Engineer: The target is a DUF3617 family protein from Burkholderiales: MKITPLAALAMGIVLSSGASSQDSTRTKLAERHPLVGTWRIDIPELKCFEEYEIRPDGTKSSVSGAERNESEFAISPAPGGTGVYKWTDKITKTNGKPDCSGATATRGHVAVSYVRLHSSGKKFFLCRSEDMKSCFAEVQKVK

The starting nanobody, numbered sequentially like the target, is: QVQLVESGGGLVQPGRSLRLSCAASGYTLSNYPVAWYRQAPGKQRELVASILTDGESFYADSVKGRFTISRDNGKNTVYLQMNSLKPEDTAVYYCNVPRFDYWGQGTQVTVSS

This is the structural model for those sequences.
Amino acid sequence: MKITPLAALAMGIVLSSGASSQDSTRTKLAERHPLVGTWRIDIPELKCFEEYEIRPDGTKSSVSGAERNESEFAISPAPGGTGVYKWTDKITKTNGKPDCSGATATRGHVAVSYVRLHSSGKKFFLCRSEDMKSCFAEVQKVK
Amino acid sequence: QVQLVESGGGLVQPGRSLRLSCAASGYTLSNYPVAWYRQAPGKQRELVASILTDGESFYADSVKGRFTISRDNGKNTVYLQMNSLKPEDTAVYYCNVPRFDYWGQGTQVTVSS
Repeated sequence: MKITPLAALAMGIVLSSGASSQDSTRTKLAERHPLVGTWRIDIPELKCFEEYEIRPDGTKSSVSGAERNESEFAISPAPGGTGVYKWTDKITKTNGKPDCSGATATRGHVAVSYVRLHSSGKKFFLCRSEDMKSCFAEVQKVK
Repeated sequence: QVQLVESGGGLVQPGRSLRLSCAASGYTLSNYPVAWYRQAPGKQRELVASILTDGESFYADSVKGRFTISRDNGKNTVYLQMNSLKPEDTAVYYCNVPRFDYWGQGTQVTVSS
């Protein structure tokens, strides 16, 4: 049994080919956009949690264990038209400390993941592909 | 310690059924998406089926209509019901929790006349 780095998985994928050829173009969101806000994953098996603050200006803060990151994101509809969005995330700052899994982030790292917002508006799914076959997390809105 | 244990594999004739089980210890499967993968000799590991925390399920085209993934949260177990088995389904089947990249040791399924 091996433990996969959680920081890379929080808003991105543990990459077999991590670099995007695209410079990050930030997506601005409406203030009331369903993804704007604070979101949380509890990981009781590791006595840990992850939290994200997604902001209208296209920036995001992340907490995982001792790790503290800032990133810029772009979001676009996935080509399939299925209510899934492609999320591209670039780390702009990191404190270099371990996440819940003991891994550390690299400044400038770009990760791609896919997001489907649940109809409740209170959770979203994170997936490695647009077809939803490889989802790995459910993220809850903090009240 | 977190463990995943697959069971239910075996040798069967084409057209028959098997049910695979993935039991977890050290964590609660109902909180996470779960997937079944398979790997035939000399082939890459491929996704077979996956299930979200709300029960929504997804399948590879090659197994759609024949295989069903399900959960029993009371037993902390995920199942793969495999009907109408074909020789092409011969593989080692692995349970996977993608959130942590946890894998079981696998269970062999052999479909042979």

Analyst: The structures and binding effects described here may be plausible, but all are computed rather than measured.

Engineer: What does changing the binder's arginine 99 to asparagine, in CDR3, do?

Analyst: It is predicted to bind far worse. Arg99 forms a salt bridge with target Glu50 and rests against Phe136 and Ala137. Asn99 instead makes backbone hydrogen bonds to target Thr4 and Phe136. Lost packing may contribute, though the contacts don't settle the cause.

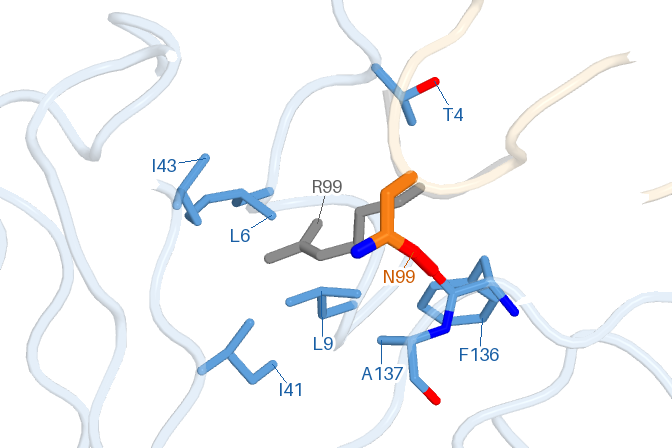
Arginine 99 to asparagine, with the old side chain gray, the new one orange, and target residues including Thr4 and Phe136 blue. In every panel, a dashed line is a polar contact in that particular model; the text counts only contacts that most of the models share.

Engineer: And phenylalanine 58 to tyrosine, in CDR2?

Analyst: That ranks worse. Both rings lie against target Met132 and Lys133, and the hydroxyl adds a hydrogen bond to Arg116. Perhaps that bond doesn't repay the cost of stripping water from the hydroxyl.

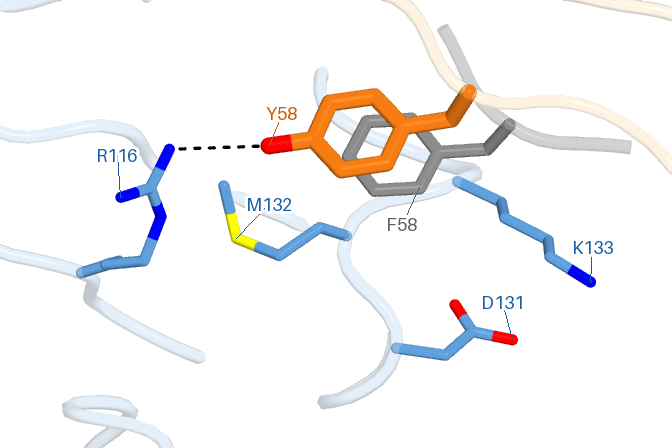
Phenylalanine 58 to tyrosine, beside target Arg116, Met132 and Lys133.

Engineer: What about phenylalanine 58 to methionine, with phenylalanine 100 to tyrosine and tyrosine 102 to aspartate in CDR3?

Analyst: The combination is computed to be strongly unfavorable. Met58 keeps the same partners, Tyr100 moves from target Ile43 to Glu45, and position 102 has no steady contact either way. Binder Ser50 loses its hydrogen bond and Arg99 its salt bridge. No single replacement can be blamed.

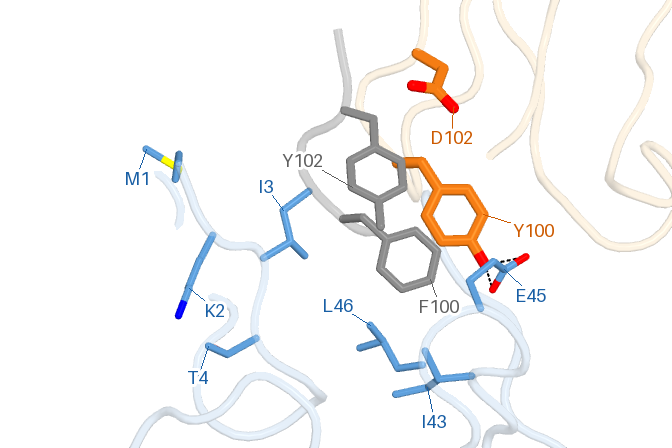
Phenylalanine 100 to tyrosine and tyrosine 102 to aspartate, near target Ile43 and Glu45.

Engineer: How does phenylalanine 100 to tyrosine fare alone?

Analyst: It is predicted to bind worse. The ring still meets target Ile43, adds Ile3 and Glu45, and hydrogen-bonds to Glu45. These gains don't explain the decline, though a hydroxyl may be poorly suited to the nonpolar isoleucines.

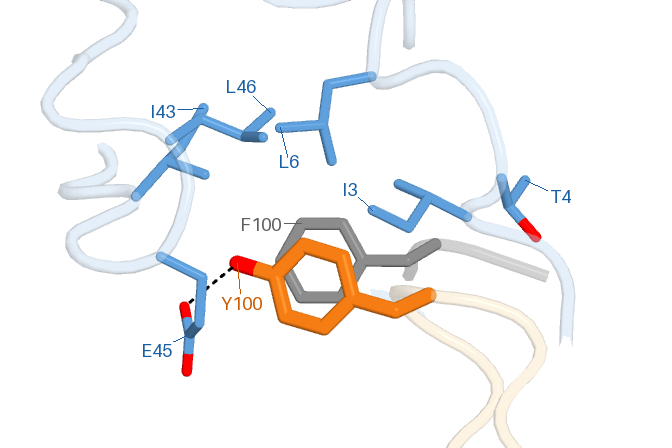
Phenylalanine 100 to tyrosine, with target Ile3, Ile43 and Glu45.

Engineer: Suppose we combine serine 50 to threonine and threonine 53 to serine in CDR2 with aspartate 101 to arginine in CDR3?

Analyst: This candidate ranks better and becomes the parent sequence. Thr50 retains the hydrogen bond to target Lys133's backbone. Ser53 bonds to target Lys123 as well as Glu138. Where Asp101 only grazes the target, Arg101 engages Thr4, Pro5 and Leu6, despite the like charge of target Arg128 nearby.

The pose shifts, giving binder Asp61 a salt bridge with target Lys133, while binder Tyr32 leaves target Glu45. The new polar contacts plausibly help, but the replacements' effects can't be separated.

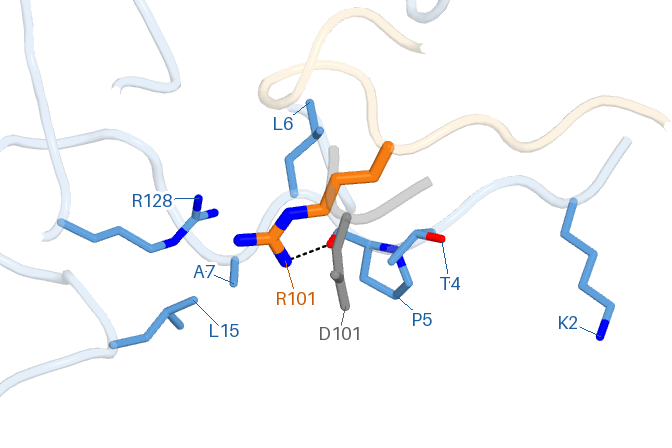
Aspartate 101 to arginine, with target Thr4, Pro5, Leu6 and Arg128.

Engineer: From that parent, what about leucine 52 to arginine, in CDR2?

Analyst: It is predicted to destabilize the complex greatly. Leu52 sits against target Phe125, whereas Arg52 meets target Leu46 and Ser101 in a different pose. A long, charged side chain probably can't be accommodated at the original hydrophobic contact.

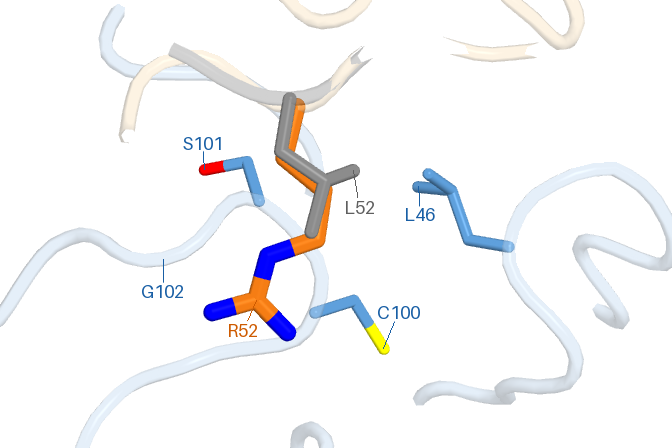
Leucine 52 to arginine near target Leu46 and Ser101, with the old binder laid onto the new pose.

Engineer: And tyrosine 59 to lysine, also in CDR2?

Analyst: It ranks about the same, so the parent stays. Either residue only brushes target Lys133, suggesting this side chain contributes little.

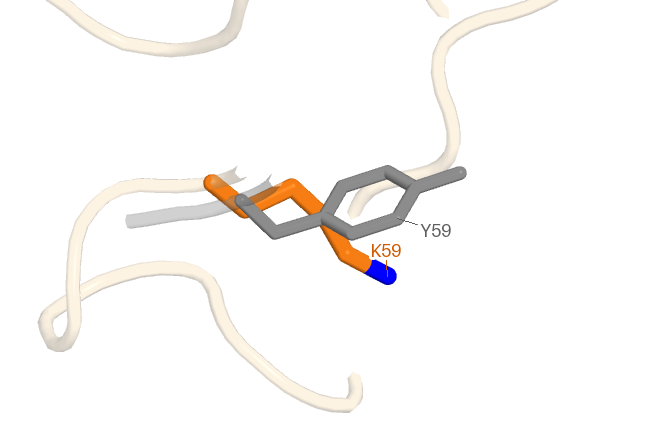
Tyrosine 59 to lysine, with no target residue close enough to draw.

Engineer: What happens with leucine 52 to isoleucine, phenylalanine 58 to arginine and tyrosine 102 to glutamate?

Analyst: By the model, this candidate is far less likely to bind. In the parent, Leu52 contacts target Phe125, Phe58 covers target Met132 and Lys133, and Tyr102 meets target Met1, Ile3 and Glu45. The candidate can't be placed reliably, so its contacts are unknown. Exchanging two rings for charges near like charges may hurt.

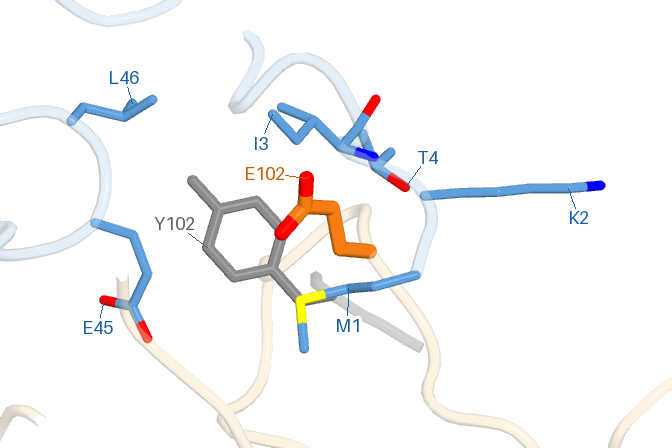
Tyrosine 102 to glutamate, laid onto the parent's pose near target Met1, Ile3 and Glu45.

Engineer: How about asparagine 31 to arginine and proline 33 to methionine in CDR1, plus serine 53 to threonine?

Analyst: That ranks far worse. Position 31, previously at the fringe, reaches target Pro44. Met33 keeps proline's contacts with target Phe136 through Glu138 and adds Cys135. Thr53 holds target Glu138 but loses Lys123, and binder Arg99 loses its backbone pairing and packing with target Phe136. The additions may come at the expense of the fit along that strand.

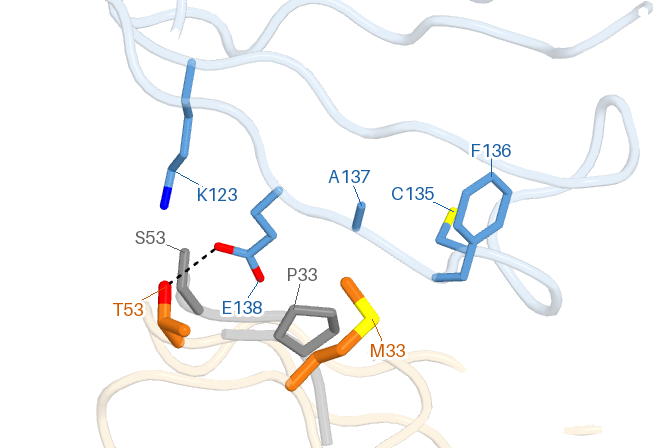
Proline 33 to methionine and serine 53 to threonine, with target Lys123, Phe136 and Glu138.

Engineer: What of proline 33 to serine, with proline 98 to serine and arginine 101 to valine in CDR3?

Analyst: Together they are computed to be highly unfavorable. Both parent prolines lean on target Phe136, and Arg101 holds target Thr4 through Leu6. No dependable pose emerges for comparison, but serines offer less nonpolar surface and might loosen the loops.

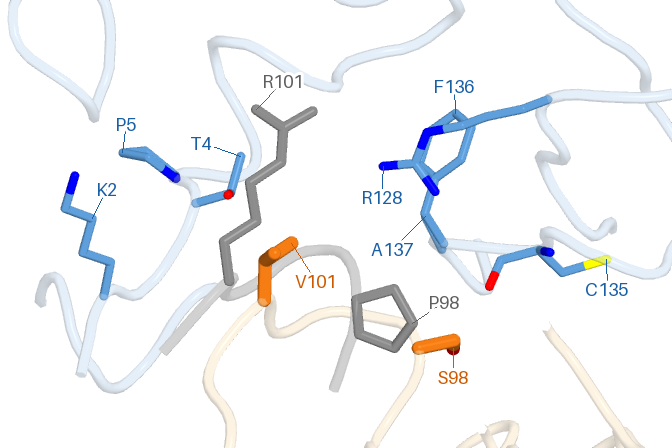
Arginine 101 to valine and proline 98 to serine, with target Thr4, Pro5 and Phe136.

Engineer: And tyrosine 27 to lysine and asparagine 31 to histidine in CDR1, with phenylalanine 100 to glutamine?

Analyst: This is predicted to bind worse. Tyr27 rests on target Pro44, and Phe100 spans target Ile43 through Glu45, but their replacements scarcely reach that patch. Position 31 stays peripheral, and binder Arg99 loses its backbone pairing with target Phe136. The rings probably cover this surface better than flexible polar chains.

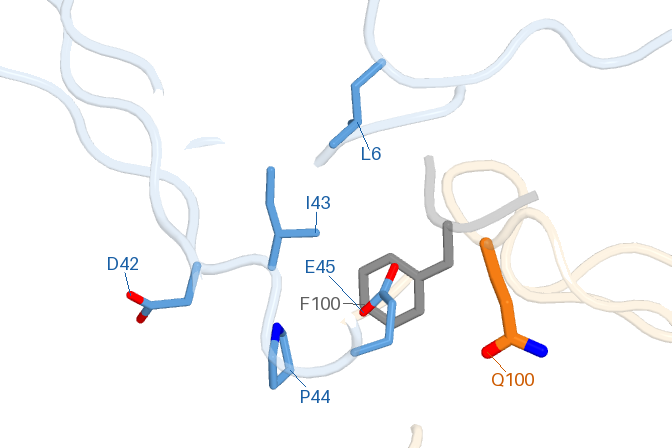
Phenylalanine 100 to glutamine, beside target Ile43, Pro44 and Glu45.

Engineer: What about tyrosine 32 to isoleucine in CDR1, leucine 52 to aspartate and tyrosine 59 to arginine?

Analyst: The model makes binding far less likely, and gives no trustworthy pose. In the parent, Tyr32 bonds to target Asp42's backbone and touches Pro44, while Tyr59 is marginal. Isoleucine lacks the hydroxyl, and Asp52 would put a charge against target Phe125. Either could be costly.

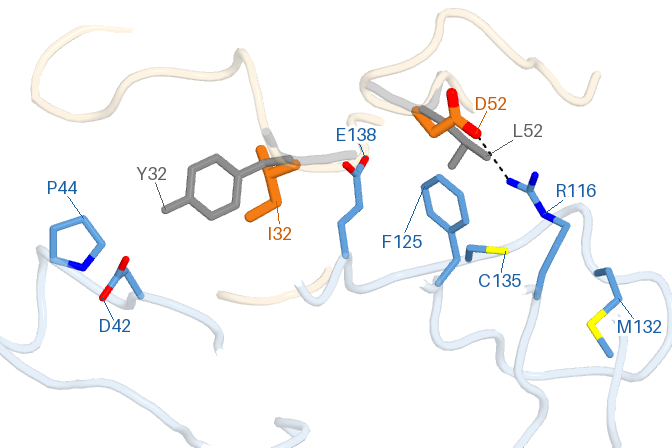
Leucine 52 to aspartate and tyrosine 32 to isoleucine, with target Asp42, Pro44 and Phe125.

Engineer: Within CDR1, how do tyrosine 27 to alanine, tyrosine 32 to lysine and proline 33 to phenylalanine fare?

Analyst: They are predicted to destabilize the complex. Positions 27 and 32 leave target Pro44 for Glu45, with Lys32 forming a salt bridge. Phe33 adds target Phe125 and Cys135. However, the pose shifts, and binder Thr50 and Ser53 lose hydrogen bonds to target Lys133 and Lys123, respectively. The bulkier ring may displace CDR2, though it isn't tested alone.

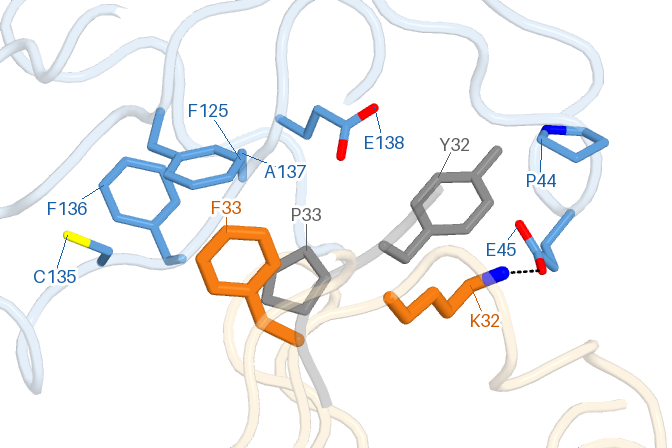
Proline 33 to phenylalanine and tyrosine 32 to lysine, with target Glu45, Phe125 and Phe136.

Engineer: What does arginine 99 to threonine do?

Analyst: It is predicted to bind better, and joins the parent sequence. Thr99 gives up the salt bridge with target Glu50 and packing against Leu6 and Phe136. It keeps the backbone pairing with target Phe136, adds a hydrogen bond to that backbone, and nestles against Ile41. Binder Arg101's backbone bond moves from target Thr4 to Glu45.

Asparagine also lacks the salt bridge yet ranks far worse, albeit in the starting sequence. Threonine's branched shape, offering both a hydroxyl and a methyl, may make the difference beside these strands.

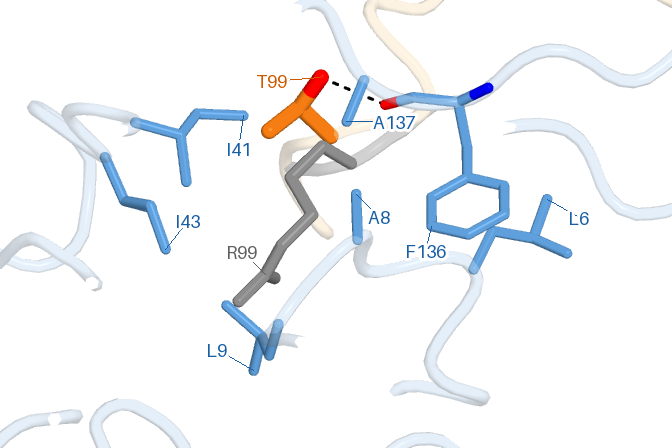
Arginine 99 to threonine, with target Ile41, Ile43 and Phe136.

Engineer: With Thr99 in place, what about leucine 52 to arginine?

Analyst: It again ranks far worse. Leucine's contacts with target Phe125 and Cys135 give way to Leu46 and Ser101 in another pose. The repeat supports the inference that this hydrophobic site doesn't tolerate arginine.

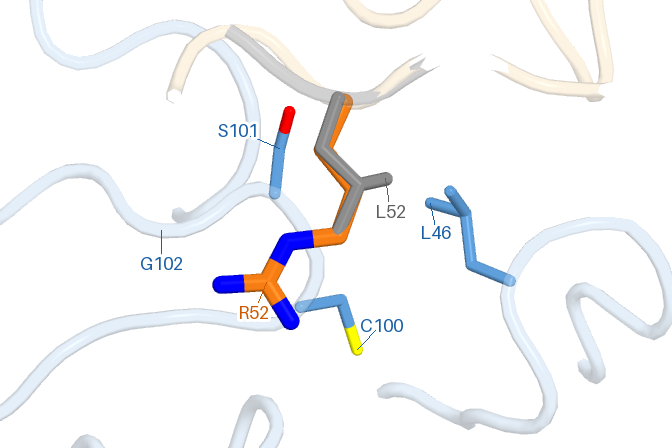
Leucine 52 to arginine by target Leu46 and Ser101, with the old binder superimposed on the new pose.

Engineer: And leucine 52 to methionine, tyrosine 59 to arginine and tyrosine 102 to valine?

Analyst: That is computed to be unfavorable. Met52 keeps target Phe125 and Cys135 and adds Glu138. But positions 59 and 102 lose their backbone hydrogen bonds to target Lys133 and Glu45, respectively, and binder Thr50 also releases Lys133. Those losses may outweigh the added packing.

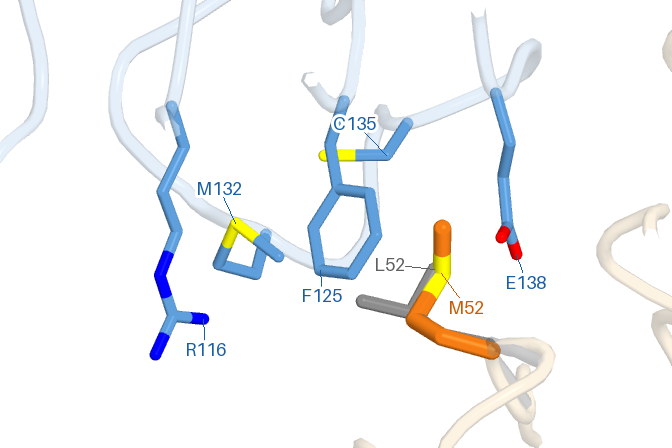
Leucine 52 to methionine, with target Phe125, Cys135 and Glu138.

Engineer: How about proline 33 to threonine, phenylalanine 100 to methionine and arginine 101 to tyrosine?

Analyst: This candidate is predicted to bind much worse. Thr33 hydrogen-bonds to target Glu138 but leaves Phe136 and Ala137. Met100 loses target Ile43, and Tyr101 trades target Ile3 for Leu46 and Ser101. Binder Thr99 also loses its extra bond to target Phe136. Thinner packing at the center is a plausible cause.

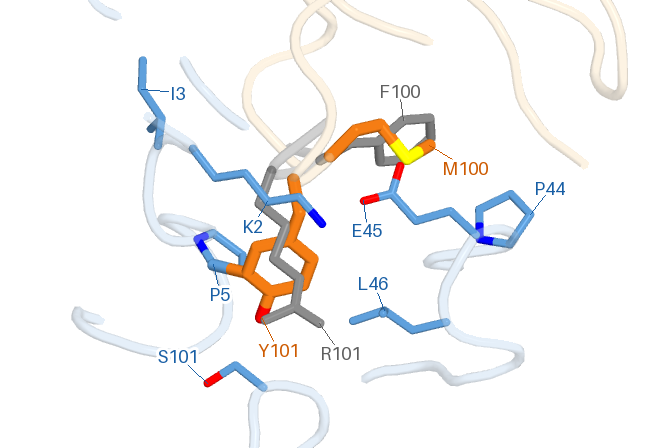
Arginine 101 to tyrosine and phenylalanine 100 to methionine, with target Ile3, Glu45 and Leu46.

Engineer: Which candidate is best overall?

Analyst: The one carrying serine 50 to threonine, threonine 53 to serine, aspartate 101 to arginine and arginine 99 to threonine. It ranks far better than the start, with a confidently predicted interface.

Its sequence is: QVQLVESGGGLVQPGRSLRLSCAASGYTLSNYPVAWYRQAPGKQRELVATILSDGESFYADSVKGRFTISRDNGKNTVYLQMNSLKPEDTAVYYCNVPTFRYWGQGTQVTVSS

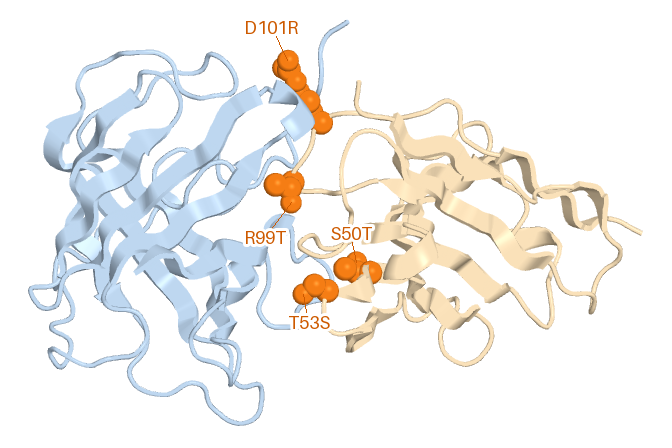
The final complex, with the target pale blue, the binder pale orange and the changed side chains as orange spheres.

Engineer: What does this target want from a binder?

Analyst: The predictions favor a close fit along the target strand from Phe136 to Glu138, supplied by binder Pro33, Pro98 and the small hydroxyl-bearing Ser53 and Thr99. Only Thr99's benefit is isolated, since Thr50, Ser53 and Arg101 are favored as a group.

They also favor nonpolar side chains around that strand: Leu52 against target Phe125 and Cys135, Phe58 against target Met132 and Lys133, and Phe100 against target Ile43 through Glu45. Binder Tyr27 and Tyr32 cover target Pro44, while binder Thr50, Asp61 and the backbone of Tyr59 hold target Lys133.

The predictions argue against arginine at 52, asparagine at 99 and tyrosine at 58 or 100. Combinations replacing the interface prolines or CDR1 tyrosines also rank worse. Extra contacts alone are a poor guide, especially when they come with the loss of existing packing or backbone hydrogen bonds.